Side-chain replacements in a minibinder against the isoprene monooxygenase coupling protein

The site considered here, on the coupling protein of bacterial isoprene monooxygenase, poses a mixed chemical problem. A strand offers backbone groups that need hydrogen-bond partners, while a neighbouring loop and helix place nonpolar side chains beside charged ones. A binder has to cover the nonpolar surface without stranding the polar groups away from water.

Target sequence: MAIVDMDASDESSPDLVGPVIRAGNLAEAVIDAIEEDNPGQDVLVLDREDYVRIHTRGACRLTQSSLEKHLGQSYQLAALEIDMPSFKGRLKTRTDEYVWFFQNPGQEKS

Starting minibinder, 86 residues: GLEEKIRVFRETVEEARRMIASGEAKAKEGKLFAEVKGPGTVVFSTELGNLVETEFSDAELLSMSNAALRQRLLRFLQVFVNSVNQ

The two are predicted to dock like this:
Amino acid sequence: MAIVDMDASDESSPDLVGPVIRAGNLAEAVIDAIEEDNPGQDVLVLDREDYVRIHTRGACRLTQSSLEKHLGQSYQLAALEIDMPSFKGRLKTRTDEYVWFFQNPGQEKS
Amino acid sequence: GLEEKIRVFRETVEEARRMIASGEAKAKEGKLFAEVKGPGTVVFSTELGNLVETEFSDAELLSMSNAALRQRLLRFLQVFVNSVNQ
């Protein structure tokens, strides 16, 4: 598993999921936290001037504890929405854990 | 107390539904929906399969002012709309 650059074919892949985060120290910490929280998965990164796409295949988990570790300070995941203008996939949030995931449209339960 | 925060939560989801109905919040393709799934849980979704499910704990609801709770819910709606439309 590794942190790798996203290529053009990856950008259109429907099973990539995860946040888009405003560039800066937070985005760097999110990359490292996602790598820690998603063992065995490559973390695909597309770095643009203003934002960074940070995705894994199938499911992408981010915990408050891992993010605090890599930032080196306390951080509430609730603040992430201020610096996360968008995301890919489906998102489920809890106080200390965000999960982005891919689900085929025909498998949604109702 | 908690009953008041749950009421504000539900009122804000109704506000989100009105924003969807008026076109103030809209997807480029498909329809948007907002659904209350529990006393602190909302789902925003499209008929094309996009969704976000946001769950607030009782402690989280109690910790926010009514205005902060409303603003946070409406911010999640905007993030969801951005994500659907990107």

All structures and binding outcomes described here are computed predictions, not measurements.

In the starting design, binder strand 3 pairs with the target strand through backbone hydrogen bonds from L51, E53 and E55 to target L91 and T93. Binder helix 3 lies along the target from A78 to F87, and E60 in binder helix 2 meets target T95. Each candidate is made from the best design so far, called the reference, and compared with it.

The first candidate carries V52L in binder strand 3, and owing to this replacement the predicted complex weakens greatly. Valine rests against target L91, whereas the leucine variant cannot be placed on the target with confidence. The longer side chain may fit poorly in these surroundings, but there are no new contacts to confirm this. The starting design remains the reference.

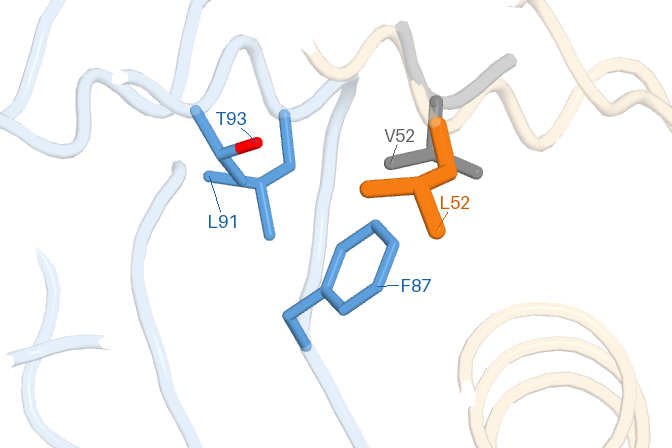
V52L near target F87, L91 and T93, with the old side chain in gray, the new one in orange and target residues in blue. The close-ups each come from a single predicted structure, whose polar contacts are dashed; a bond that most other predictions lack is treated as absent in the text.

The V79I variant, altered in binder helix 3, is predicted to be a better binder than the reference. Valine contacts target F87, and isoleucine keeps that contact while also reaching target E81. Its extra carbon probably fills space between the target's helix and loop. This candidate becomes the reference.

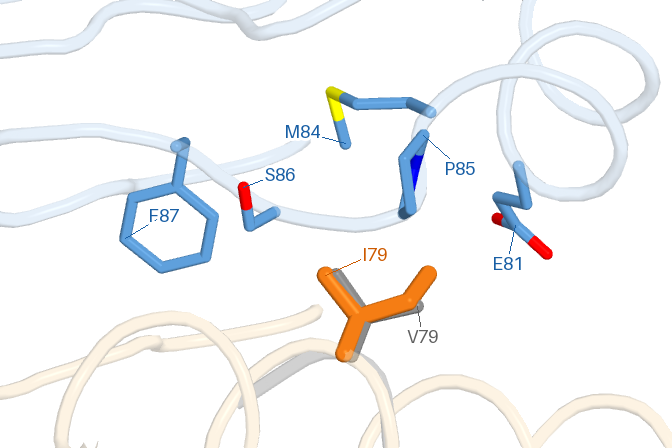
V79I with target E81, M84, P85, S86 and F87.

With L51E in strand 3, the binder appears in the model to hold the target less tightly. Like leucine, glutamate lies against target R90 and pairs with the backbone of target L91. It adds a salt bridge to R90, and binder E53 gains a backbone hydrogen bond to target T93. An exposed ion pair may not repay the loss of leucine's nonpolar cover over the arginine, and L51 stays.

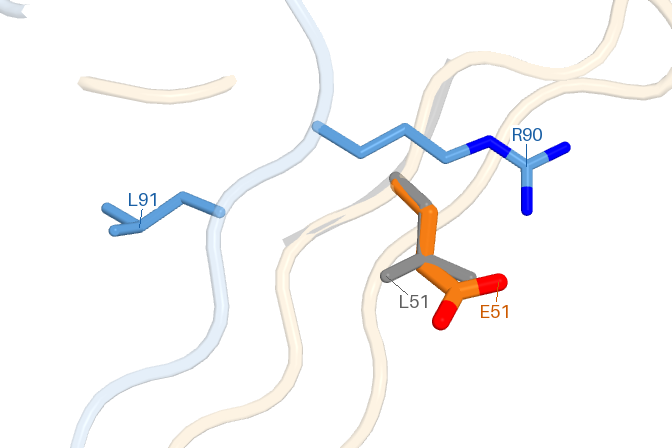
L51E beside target R90 and L91.

K37T, in binder strand 1, amounts to a downgrade in predicted binding and is dropped. Neither lysine nor threonine touches the target consistently, so the contacts do not explain the loss.

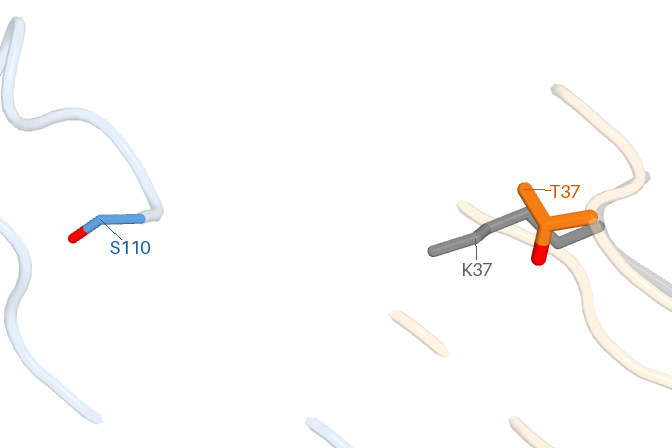
K37T with target S110.

Owing to V52L in strand 3 and A67E in helix 3, made together, the modelled complex strengthens. Leucine contacts target F87 and L91, as valine does in the reference, and binder S57 gains a hydrogen bond to target T95. Position 67 has no lasting target contact before or after. This candidate alone cannot assign the credit, but its contrast with the first suggests that the effect of leucine depends on I79, E67 or both. Both replacements enter the reference.

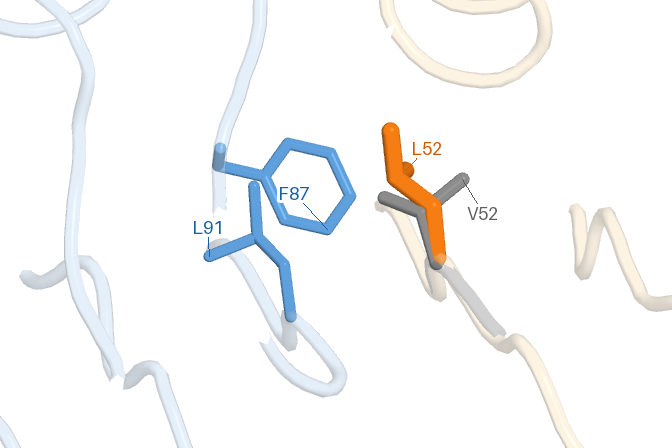
V52L beside target F87 and L91.

The Q86Y variant, changed at the binder's C-terminus, is a worse predicted binder than the reference. Glutamine hydrogen-bonds to target S86 and to the backbone of target F87, while tyrosine finds no stable partner. The large ring may be hard to accommodate beside this target loop, and Q86 is retained.

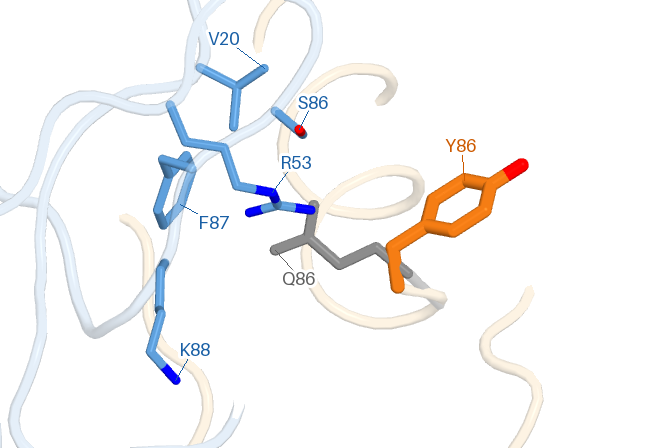
Q86Y near target R53, S86, F87 and K88.

With S57D, in the loop after strand 3, the binder is expected to hold the target about as tightly. Aspartate preserves serine's hydrogen bond to target T95, suggesting that either small polar group serves and that the charge adds little. The reference keeps serine.

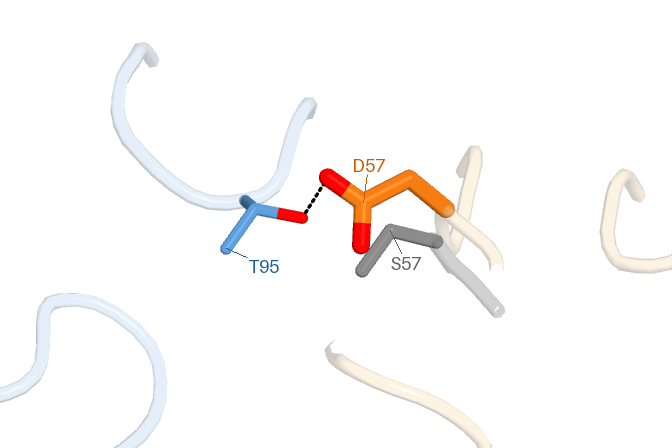
S57D beside target T95.

The pair E55S, in strand 3, and Q86L, at the C-terminus, is a computed downgrade to binding. Serine maintains the backbone pairing with target T93. Leucine touches target S86 but cannot make glutamine's side-chain hydrogen bonds, and binder S57 loses its bond to target T95. Either replacement could be responsible, and neither is carried forward.

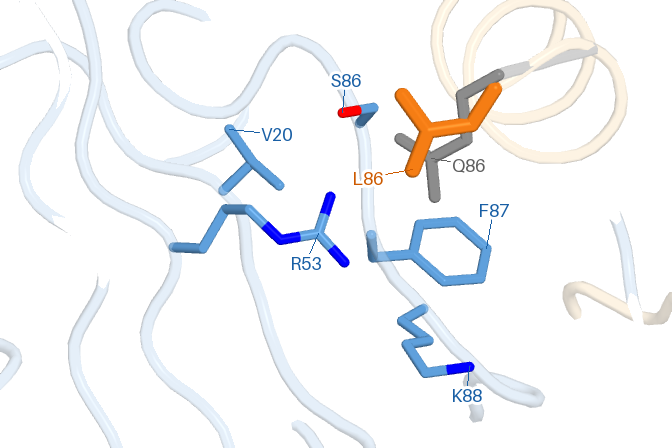
Q86L near target R53, S86, F87 and K88.

Owing to E53I and E55L, both in strand 3, the predicted complex weakens sharply. In the reference, these glutamates pair through their backbones with target L91 and T93, and E53 also lies against target K92. The variant has no reliable docked arrangement. Removing acidic groups beside a basic target strand may be the cause, although the two effects cannot be separated. Both glutamates stay.

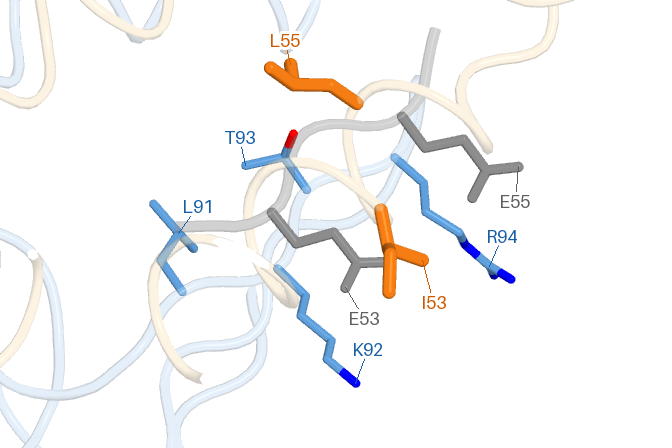
E53I and E55L laid onto the earlier design's pose, with target L91, K92, T93 and R94.

The N50D variant, also in strand 3, is predicted to be about as good a binder as the reference. Neither side chain engages the target steadily. A hydrogen bond appears elsewhere, between binder Q86 and target R53, without evident benefit, and the reference is unchanged.

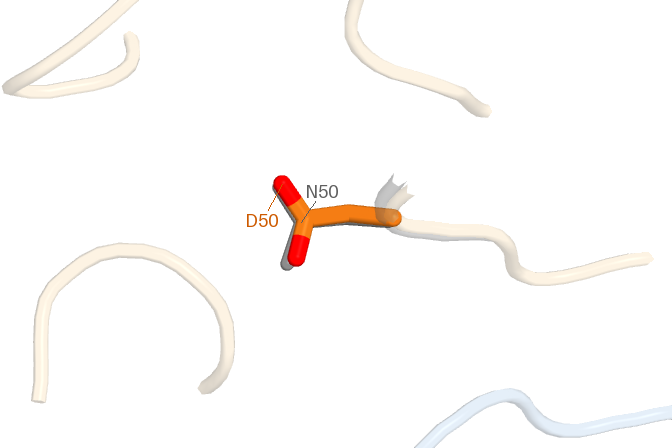
N50D, with no target residue close enough to be drawn.

With Q86E, the modelled binder appears to hold the target about as tightly as before. Glutamate keeps the hydrogen bond to target S86 and exchanges the one to the backbone of target F87 for a salt bridge with target R53. Gain and loss plausibly cancel, and glutamine remains.

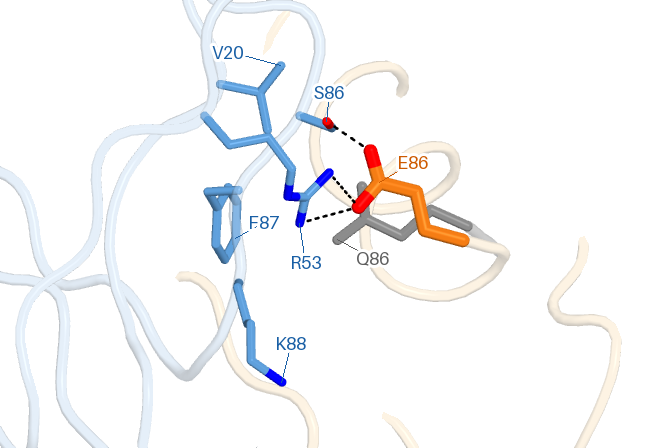
Q86E near target R53, S86, F87 and K88.

T54I, in strand 3, is a neutral replacement for predicted binding and is not adopted. Threonine and isoleucine both only graze target T93, so trading a hydroxyl for a nonpolar group probably changes little at the interface.

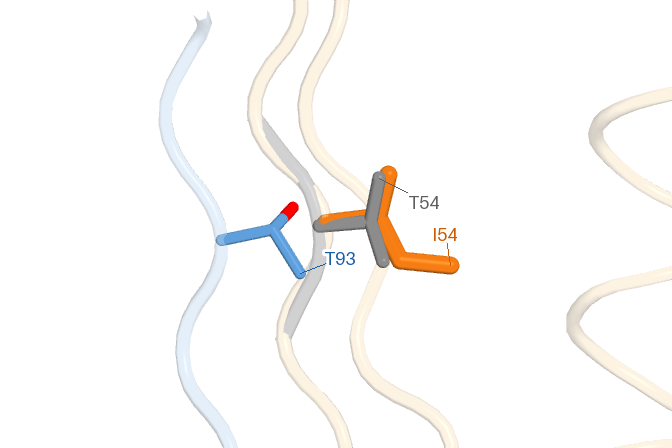
T54I beside target T93.

Owing to the charge reversal E53K in strand 3, the computed complex becomes much weaker. Glutamate sits against target K92 while its backbone pairs with target L91 and T93, but the lysine variant yields no trustworthy binding geometry. Repulsion from K92 is a reasonable inference, and a need for an acidic residue here would also fit the earlier candidate containing E53I. E53 is kept.

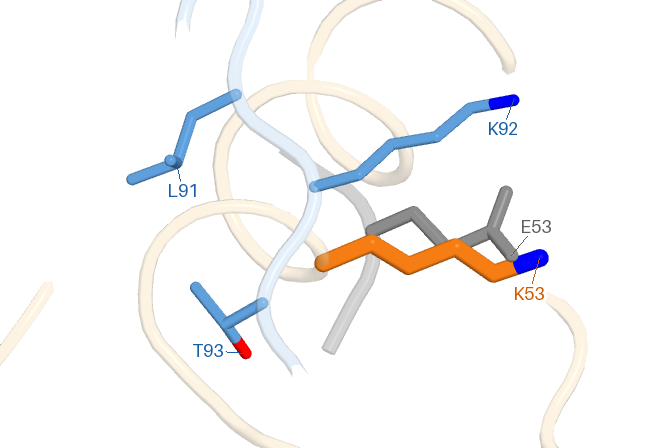
E53K laid onto the earlier design's pose, with target L91, K92 and T93.

The Q86H variant is predicted to bind about as well as the reference, which stays as it is. Histidine gives up the hydrogen bonds to target S86 and F87 and forms no persistent contact in their place. Those bonds therefore seem dispensable, and their loss alone is unlikely to explain the result with tyrosine.

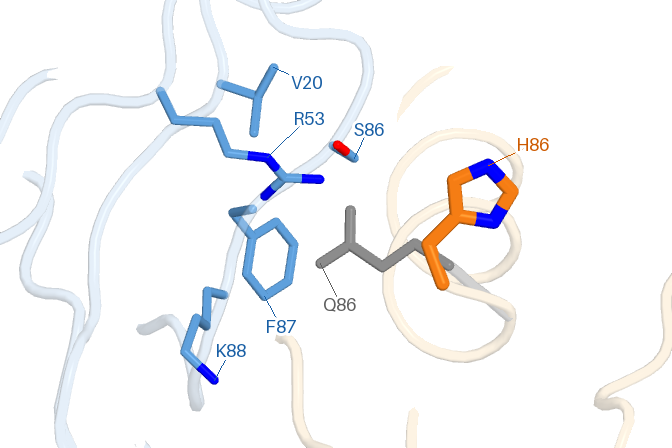
Q86H near target R53, S86, F87 and K88.

With the reversion L52V in strand 3, the binder is expected to hold the target less tightly. Both residues contact target F87 and L91, but with valine the hydrogen bond from binder S57 to target T95 disappears. This comparison isolates a benefit of leucine when I79 and E67 are present, perhaps because it fills the space better and seats the strand differently in that setting. L52 remains.

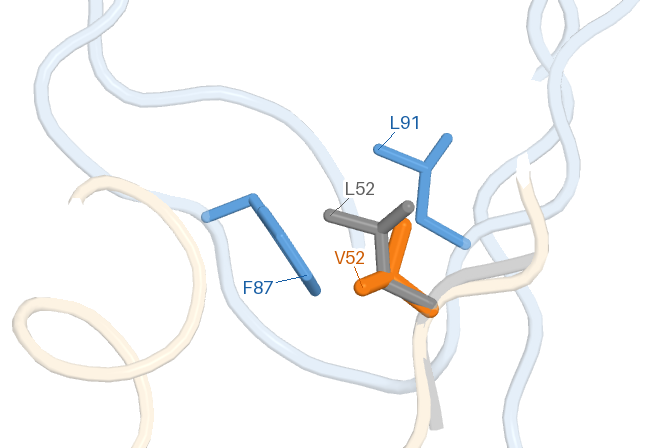
L52V beside target F87 and L91.

F76L, in binder helix 3, represents an upgrade to predicted binding. Phenylalanine in the reference leans on target T93, whereas leucine settles against target E81. The smaller, still nonpolar side chain may let helix 3 fit more closely to the target helix. This candidate becomes the reference.

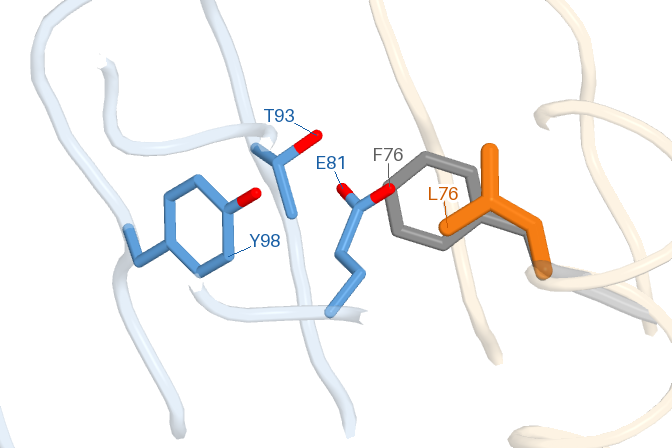
F76L with target E81, T93 and Y98.

After L48S, in the loop before strand 3, and E55Y, within that strand, the modelled complex holds about as well as before. Position 48 has no regular target contact with either residue. Tyrosine preserves the backbone pairing with target T93 and adds contact with target R94. Unless the replacements offset each other, position 55 seems to contribute mainly through its backbone. Neither is retained.

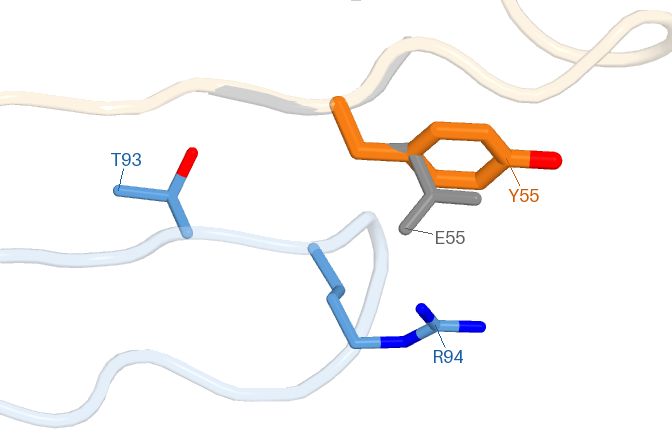
E55Y beside target T93 and R94.

The L51F variant, in strand 3, is computed to be about as good a binder as the reference. Phenylalanine keeps leucine's contact with target R90 and its backbone pairing with target L91, and extends to target K92 and F101. Taken with L51E, this suggests that nonpolar character matters more here than added reach. Leucine stays.

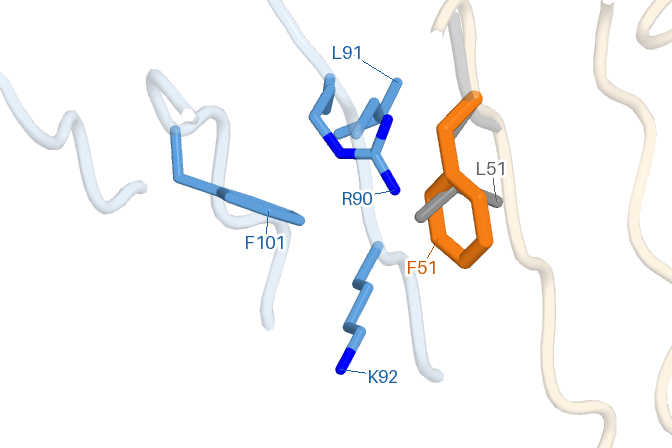
L51F with target R90, L91, K92 and F101.

With E60P in helix 2, the binder is predicted to hold the target far less tightly. Glutamate rests on target T95 and hydrogen-bonds to it, while the placement of the proline variant is uncertain. Proline lacks both the carboxylate and a backbone amide hydrogen, so it may remove the bond, distort the helix or do both. The replacement is discarded.

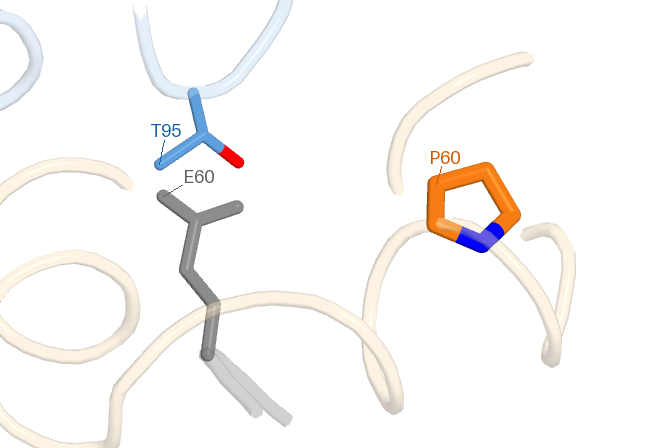
E60P laid onto the earlier design's pose, with target T95.

The best design of the series carries V52L, A67E, F76L and V79I. It ranks far above the starting design in predicted binding, and its interface is modelled with confidence.

Final sequence: GLEEKIRVFRETVEEARRMIASGEAKAKEGKLFAEVKGPGTVVFSTELGNLLETEFSDAELLSMSNEALRQRLLRLLQIFVNSVNQ

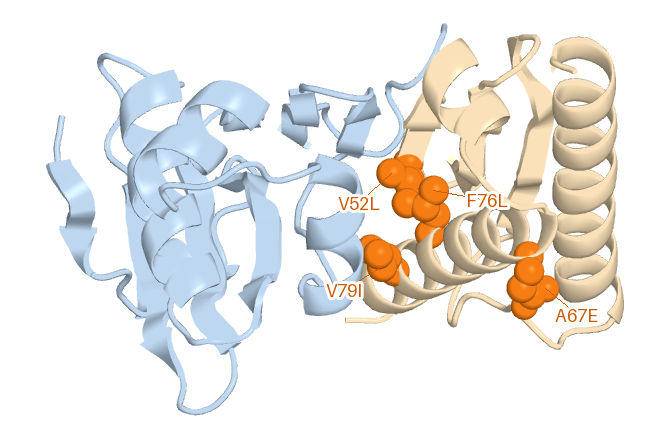
The whole final complex, with the target in pale blue, the binder in pale orange and the side chains that differ from the start as orange spheres.

Against this target, the predictions favor a binder that pairs the backbone of positions 51, 53 and 55 with target L91 and T93 and supports that pairing with matched side chains. Binder position 51 prefers leucine or phenylalanine over target R90, and position 53 prefers glutamate beside target K92. At the end of the strand, target T95 is met by serine or aspartate at binder position 57 and by glutamate at 60.

The favored packing residues are aliphatic and of medium size: binder L52 against target F87 and L91, L76 against target E81, and I79 against target E81, M84, P85 and F87. The preference for L52 is conditional, since it is seen with I79 and E67 present and is reversed in the starting design. Binder R72 forms a salt bridge with target E81, and N82 and S83 hydrogen-bond to the backbone of the target loop, although no candidate tests these positions. Binder position 86 accepts glutamine, glutamate or histidine.

The predictions disfavor, most strongly, lysine at binder position 53, nonpolar replacement of 53 and 55 together, and proline at 60. They also disfavor glutamate at 51, tyrosine at 86, E55S combined with Q86L and, for no reason visible at the interface, threonine at 37. Added contacts at the rim bring little predicted benefit compared with a close nonpolar fit beside an intact strand pairing.